The target is a bacterial C_GCAxxG_C_C family protein.

Target sequence: MAETAGGRERETEELVQLAVERAAHFYGVHKLCCSEAVIVTINQGFGGGLSPEAALQLGAGFCHGMGGAGCTCGALGGAVAAMGLLMGPHGKDGCKKKKFRALVREMHDRFRERFGATCCRVLSKKVKHDAKAHWANCLQLTSGGAEIAVRLLLAARPDLVDTADRDFLTGGNRL

Starting binder sequence: GEDVYRARAFDDDGRVYAYFSRLSPDGEIKIVEMFELASRRDAEEVRRRGAERMTEEEAERFIARVKREARRARRR

Computed backbone of the complex, before any changes:
């Protein structure tokens, strides 16, 4: 299929939107933790190469700021791990170590700029005593983490626009 | 520019859900509402409305109406 530059940009934005919604759905409906929701969405949606079970297991340790320690936010941790699956220097479709670390630094910096911090202690400070507000805050961190990661991935690997699993991204629980 | 709003519906194992998002002019996406819908007919309405972008006022009215219908259906 021949695409104009405008057509490619529209497809990219649509995939970002689908990934945001898919991660939010895993977090809010299937009760996955933030890191699990982000990594499984990106792994399954963009061909990370893991089974759903393996992706979930990799994400599980980042929940609640690494097991409740209060840093680092699991949405950020899960995003970074997912970026490694698609761009890491040891994979066939990855990039060299220096370029990959710069991409991860950009992920970190965009996340911090958007949300004000990268540690759960700071991110949840104003909502920690209100479970509903805390849940809503983490929903935004989860979907926003997925957004930033997918934007960076599609910019670095435009070929992912052509191979994305749109059926997974638009469907329900397809684990 | 100004914020625009989108709506989508998902089918998930026989249940249907609505998602409403705000798209800022700088490209950021924020989920502003998500809830279960009462029926596939409601999901079709959400998808049809979601084919067009909404202003904030339009989205507020549509979200409120769809949410009210979902609540009413659960009470039957």
């Amino acid at each position: 299929m021949a695409e104009t530059a405008g057509g490619r940009e529209r497809e990219t934005e649509e995939l970002v939107q689908l990934a945001v919604e898919r991660a939010a759905h895993f977090y809010g409906v299937h009760k996955l933790c933030c890191s699990e929701a982000v990594i499984v969405t990106i792994n399954q949606g963009f061909g990370g190469g893991l089974s759903p079970e393996a992706a979930l297991q990799l994400g599980a340790g980042f929940c609640h700021g690494m097991g409740g320690a209060g840093c680092t936010c699991g949405a950020l941790g899960g995003a970074v791990a997912a970026m490694g699956l698609l761009m890491g220097p040891h994979g066939k479709d990855g990039c060299k170590k220096k370029k990959f670390r710069a991409l991860v630094r950009e992920m970190h910096d965009r996340f911090r700029e958007r949300f004000g911090a990268t540690c759960c202690r700071v991110l949840s400070k104003k909502v920690k005593h209100d479970a509903k507000a805390h849940w809503a805050n983490c929903l935004q961190l989860t979907s926003g983490g997925a957004e930033i990661a997918v934007r960076l991935l599609l910019a670095a690997r435009p070929d992912l626009v052509d191979t994305a699993d749109r059926d997974f991204l638009t469907g329900g629980n397809r684990l | 520019g100004e914020d625009v709003y989108r709506a989508r519906a998902f089918d998930d194992d026989g249940r249907v859900y609505a998602y409403f998002s705000r798209l800022s002019p700088d490209g950021e996406i924020k989920i502003v509402e998500m809830f279960e819908l009462a029926s596939r007919r409601d999901a079709e309405e959400v998808r049809r409305r979601g084919a067009e972008r909404m202003t904030e006022e339009e989205a507020e009215r549509f979200i409120a109406r769809v949410k009210r219908e979902a609540r009413r259906a659960r009470r039957r």

All structures and changes in binding described here are predictions, not measurements.

What happens when the binder changes R to A at position 6, G to N at 27 and E to L at 28? R6 grazes target E14, the G27 backbone hydrogen-bonds to target R151, and E28 forms a salt bridge with target R114. The predicted effect is strongly negative, so the starting binder remains the parent sequence. The mutant cannot be placed reliably on the target, perhaps because it loses both the charge pair and glycine's flexibility.

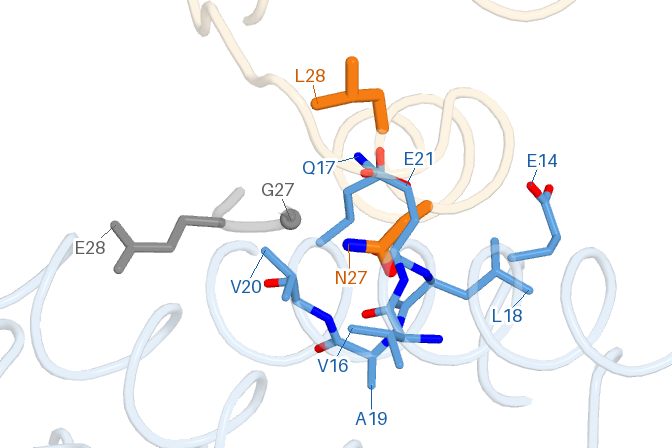
G to N at 27 and E to L at 28 are overlaid on the parent pose, with old side chains gray, new ones orange and target residues, including E14, Q17 and E21, blue. Each close-up shows one of several predicted models, with close polar atoms joined by dashes; the text follows the consensus of the predictions, so the two can differ.

How does the binder fare with A to V at position 9, F to I at 10, K to R at 30 and F to L at 62? F10 rests against target E21 and T170, and K30 against target Q140; the others lack steady contacts. This mutant comes out ahead in the prediction and becomes the parent sequence. I10 meets target E21 and H25, while R30 sits near the similarly charged target R114. Isoleucine may fit the helix surface better, but no single mutation can take the credit.

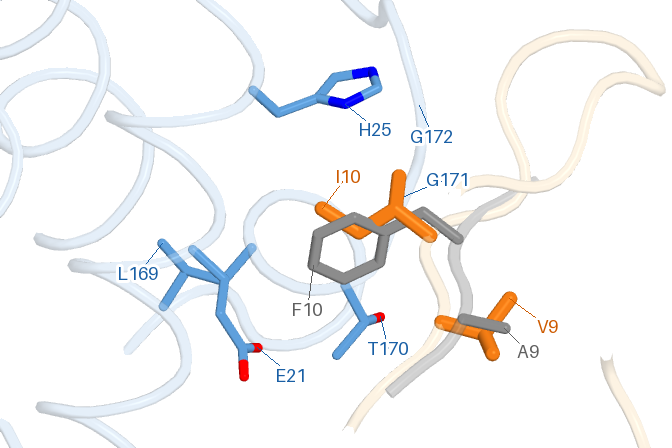
F to I at 10 and A to V at 9 appear with target E21, H25 and T170.

What about Y to H at position 17, Y to S at 19 and M to T at 34? Y17 covers target H25 and V29, Y19 touches target E21 and A24 and hydrogen-bonds to H25, and M34 lies against target A24, G28 and L139. The modelled interface deteriorates. H17 keeps its partners, but S19 reaches only target E21 and T34 loses steady contact, suggesting that the shorter side chains cover too little surface.

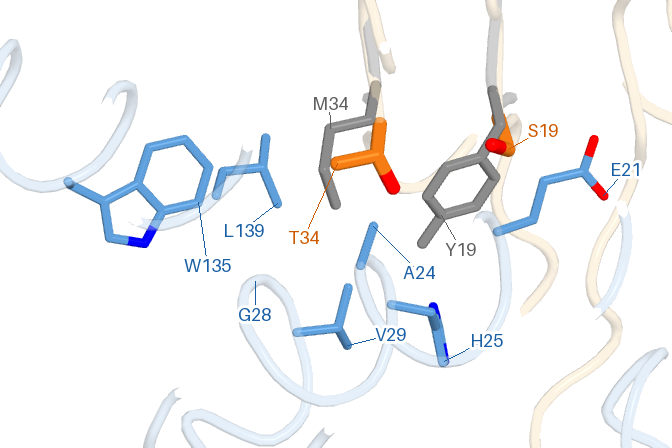
M to T at 34 and Y to S at 19 appear with target E21, H25 and L139.

Do R to N at position 8, Y to V at 17 and M to L at 34 help or hurt? R8 touches target L18 and pairs with its E21, Y17 covers target H25 and V29, and M34 meets target A24, G28 and L139. The combination is expected to hurt. N8 hydrogen-bonds to target E21, V17 keeps its neighbours, and L34 contacts target W135 and L139. Losing the salt bridge or the aromatic ring could be responsible.

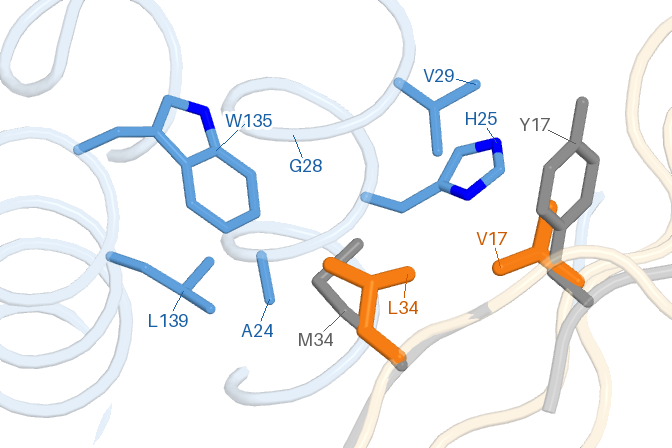
M to L at 34 and Y to V at 17 appear with target H25, V29 and W135.

What follows from D to S at position 11, Y to H at 17 and I to A at 31? D11 shares a backbone hydrogen bond with target G172, and Y17 covers target H25 and V29. I31 touches target V20, while its backbone bonds to target Q140. The mutant comes out behind in the prediction. Both bonds disappear, along with these positions' packing against target H25 and V20. A new backbone bond from binder V32 to target Q140 apparently fails to compensate.

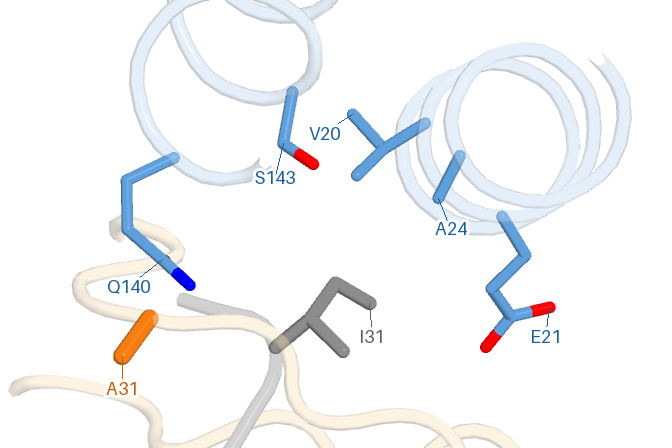
I to A at 31 is shown with target V20, Q140 and S143.

What is the effect of V to F at position 16, E to R at 52 and M to L at 54? None of the original residues steadily touches the target. The predicted effect is positive, and all three mutations enter the parent sequence. The replacements also lack steady contacts. Binder R6 gains target Q17 and binder R8 loses target L18, but these shifts do not explain the gain.

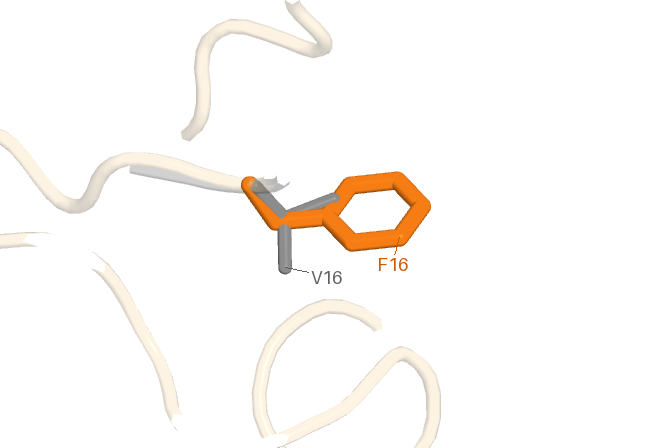
V to F at 16 is shown, with no target residue close enough to draw.

How do R to F at position 6, D to E at 12, R to Q at 30 and R to K at 53 compare? R6 pairs with target E14 and touches its Q17, D12 hydrogen-bonds to target H25 and H30, R30 lies near target R114, and R53 has no steady partner. The modelled interface deteriorates sharply. F6 loses the salt bridge, and Q30 touches target Q140. E12 keeps the hydrogen bonds but packs against target H30 instead of H25 and G172. The lost charge pair or the longer acid may be costly.

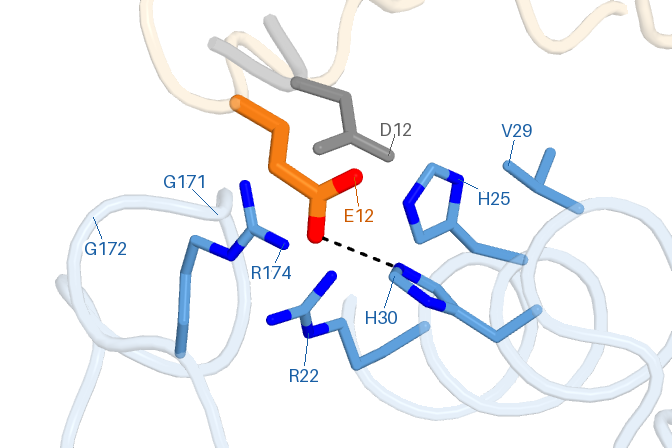
D to E at 12 appears with target H25, H30 and G172.

Where do S to G at position 21, E to D at 28 and I to T at 29 lead? S21 hydrogen-bonds to target Q17, and E28 pairs with target R114. I29 nestles among target V16, Q17, V20 and E147, with backbone bonds to target R114 and E147. The predicted effect is about neutral, and the parent sequence stays. G21 loses contact, but D28 keeps the salt bridge, and T29 keeps the backbone bonds while adding hydrogen bonds to target Q17 and E147. These may offset the reduced packing.

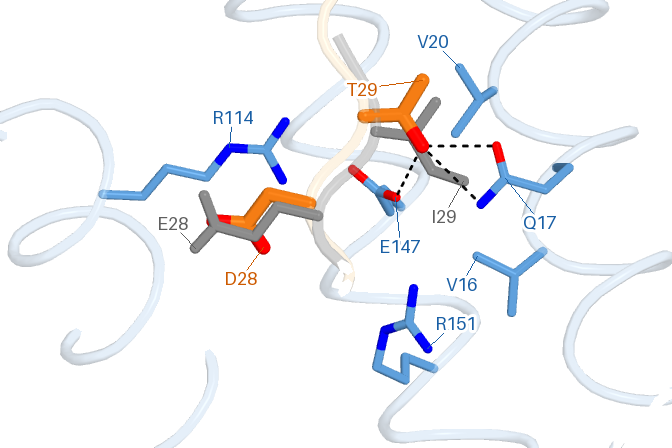
I to T at 29 and E to D at 28 appear with target Q17, R114 and E147.

What if the mutations are R to H at position 6, I to T at 31 and M to L at 34? R6 contacts target E14 and Q17, I31 target V20 and Q140, and M34 target A24, G28 and L139. The mutant comes out roughly level in the prediction and is not kept. H6 hydrogen-bonds to target E21, T31 only brushes target Q140, and L34 meets target G28, V29 and W135. Binder V32 takes over the backbone bond to target Q140, so gains plausibly balance losses.

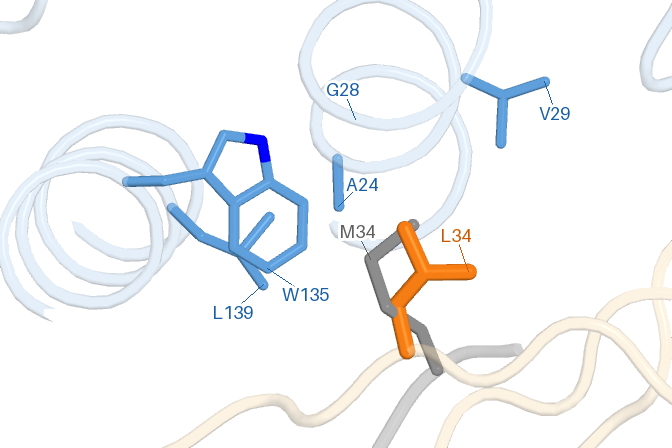
M to L at 34 is shown with target G28, V29 and W135.

How does R to H at position 6 fare alongside D to N at 11, I to V at 29 and I to H at 31? R6 pairs with target E14, while backbone bonds link D11 to target G172, I29 to target R114 and E147, and I31 to target Q140. Predicted binding hardly changes, and the parent sequence stands. N11 loses its bond, V29 keeps its own, and H31 rests against target Q140. New bonds from binder H6 to target E21 and binder V32 to target Q140 may again compensate.

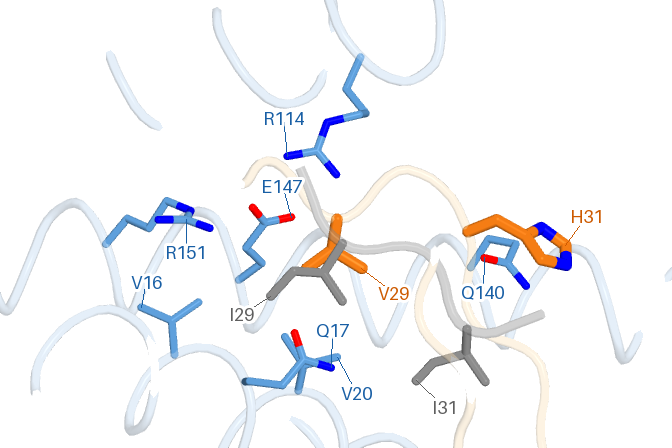
I to V at 29 and I to H at 31 appear with target V20, Q140 and E147.

What comes of R to F at position 6, Y to N at 19 and E to I at 28? R6 and E28 form salt bridges with target E14 and R114 respectively, and Y19 lies across target E21 and H25. These mutations are expected to hurt badly. No dependable bound arrangement emerges, possibly because both charge pairs and an aromatic contact go at once.

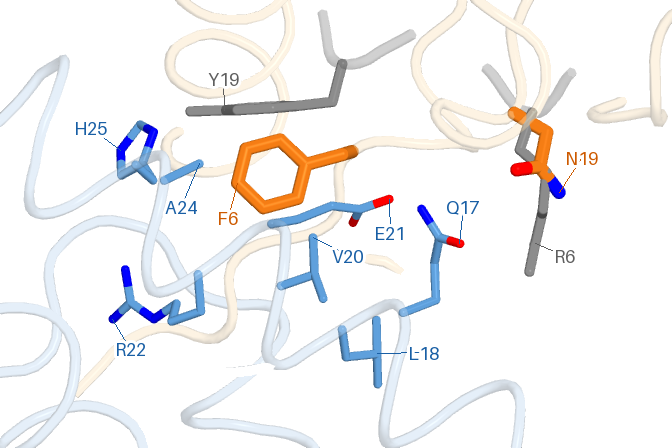
Y to N at 19 and R to F at 6 are overlaid on the parent pose with target Q17, E21 and H25.

How does the binder respond to R to A at position 8 and I to V at both 29 and 31? R8 pairs with target E21, and both isoleucines touch target V20. The predicted effect is negligible, leaving the parent sequence in place. A8 scarcely reaches target E21, but binder R6 picks up that salt bridge and both valines keep their backbone bonds, which probably cushions the change.

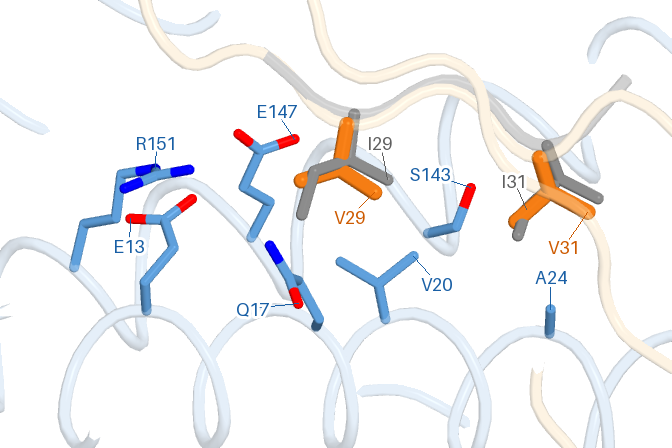
I to V at 29 and 31 is shown with target V20, A24 and E147.

What happens with D to E at position 11, M to E at 34, A to K at 51 and R to A at 53? D11 bonds to target G172 and M34 meets target A24, G28 and L139; the others lack steady partners. The predicted effect is negative. E11 keeps its backbone bond, E34 touches only target L139, and binder R6 loses its bridge to target E14. A carboxylate may be poorly suited to the nonpolar patch facing position 34.

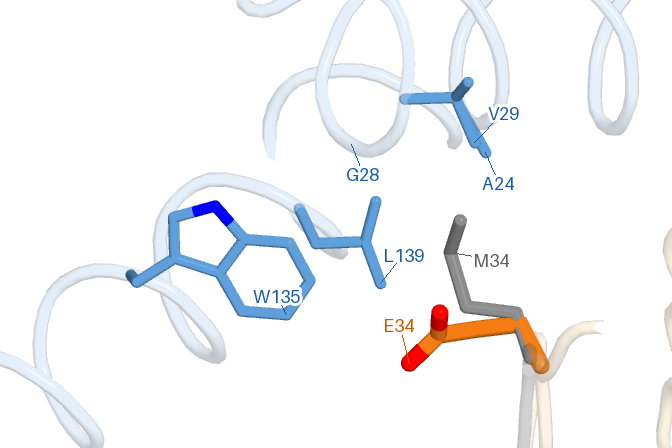
M to E at 34 appears with target A24, G28 and L139.

What about G to Y at position 27, E to S at 28 and R to K at both 30 and 53? G27 bonds to target R151, E28 pairs with target R114, R30 sits near that arginine, and R53 has no steady contact. The mutant comes out far behind in the prediction. Its placement on the target is uncertain. The lysines preserve charge, so losing the glycine or the acid seems the likelier cause.

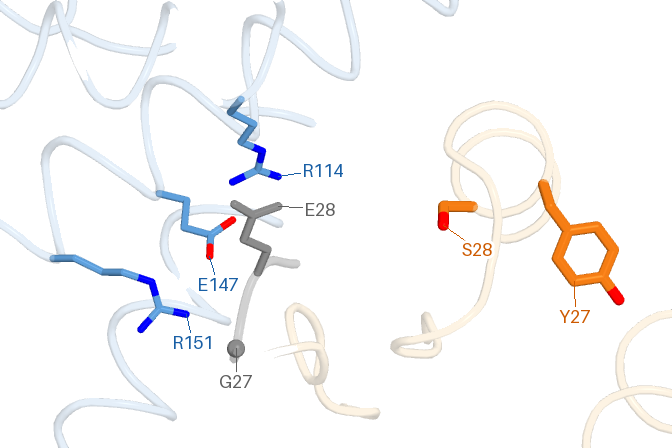
E to S at 28 and G to Y at 27 are overlaid on the parent pose with target R114, E147 and R151.

Do L to I at position 23, M to Q at 34 and R to A at 49 help or hurt? L23 grazes target Q17, M34 meets target A24, G28 and L139, and R49 has no steady partner. The set is expected to help and joins the parent sequence. Contacts at 23 and 49 are unchanged, while Q34 hydrogen-bonds to the backbone of target A24. A neutral amide may suit that spot, though binder R6 also gains a salt bridge to target E21, and no mutation is tested alone.

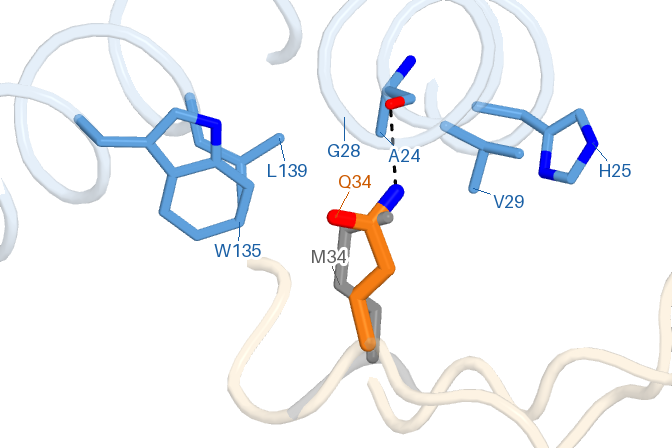
M to Q at 34 is shown with target A24, G28 and L139.

What results from R to K at position 6, Y to H at 17, I to Y at 29 and Q to K at 34? R6 pairs with target E14 and E21, Y17 covers target H25 and V29, I29 packs against target Q17, V20 and E147, and Q34 bonds to target A24. The modelled interface deteriorates greatly. H17 and Y29 keep their partners, with Y29 adding target V16. However, K6 touches only target Q17 and K34 only target L139, so lost salt bridges and hydrogen bonds may contribute.

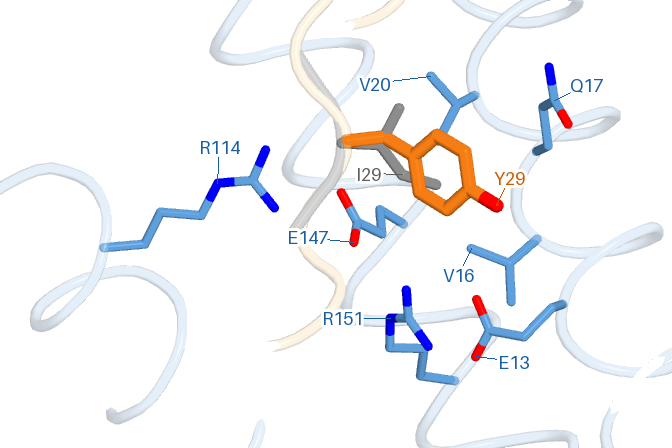
I to Y at 29 appears with target V16, V20 and E147.

The best design comes out far ahead of the start in the prediction. It carries V9, I10, F16, I23, R30, Q34, A49, R52, L54 and L62.

Its sequence is: GEDVYRARVIDDDGRFYAYFSRISPDGEIRIVEQFELASRRDAEEVRRAGARRLTEEEAERLIARVKREARRARRR

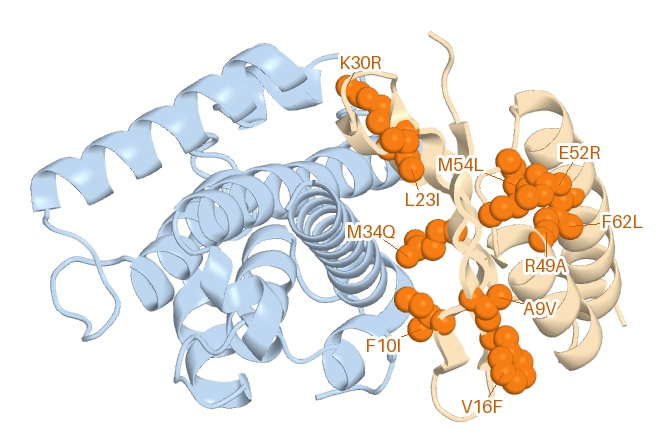
The final complex shows the target in pale blue and the binder in pale orange, with mutated side chains as orange spheres.

Since mutations always come in groups, preferences at single positions are inferences. The predictions favor an acid at binder position 28 facing target R114, glycine at 27 beside target R151, and backbone bonds from 29 to target R114 and E147. Isoleucine, valine or threonine can serve at 29 and 31. Around target H25, they favor tyrosines at 17 and 19, aspartate at 12 and isoleucine at 10. Arginines at 6 and 8 complement target E14 and E21, though either can be replaced in some combinations, and glutamine at 34 offers a hydrogen bond to target A24.

Above all, the predictions argue against losing the acid at 28. They also discourage shrinking the tyrosines, enlarging the glycine, trimming 31 to alanine or placing a charge at 34.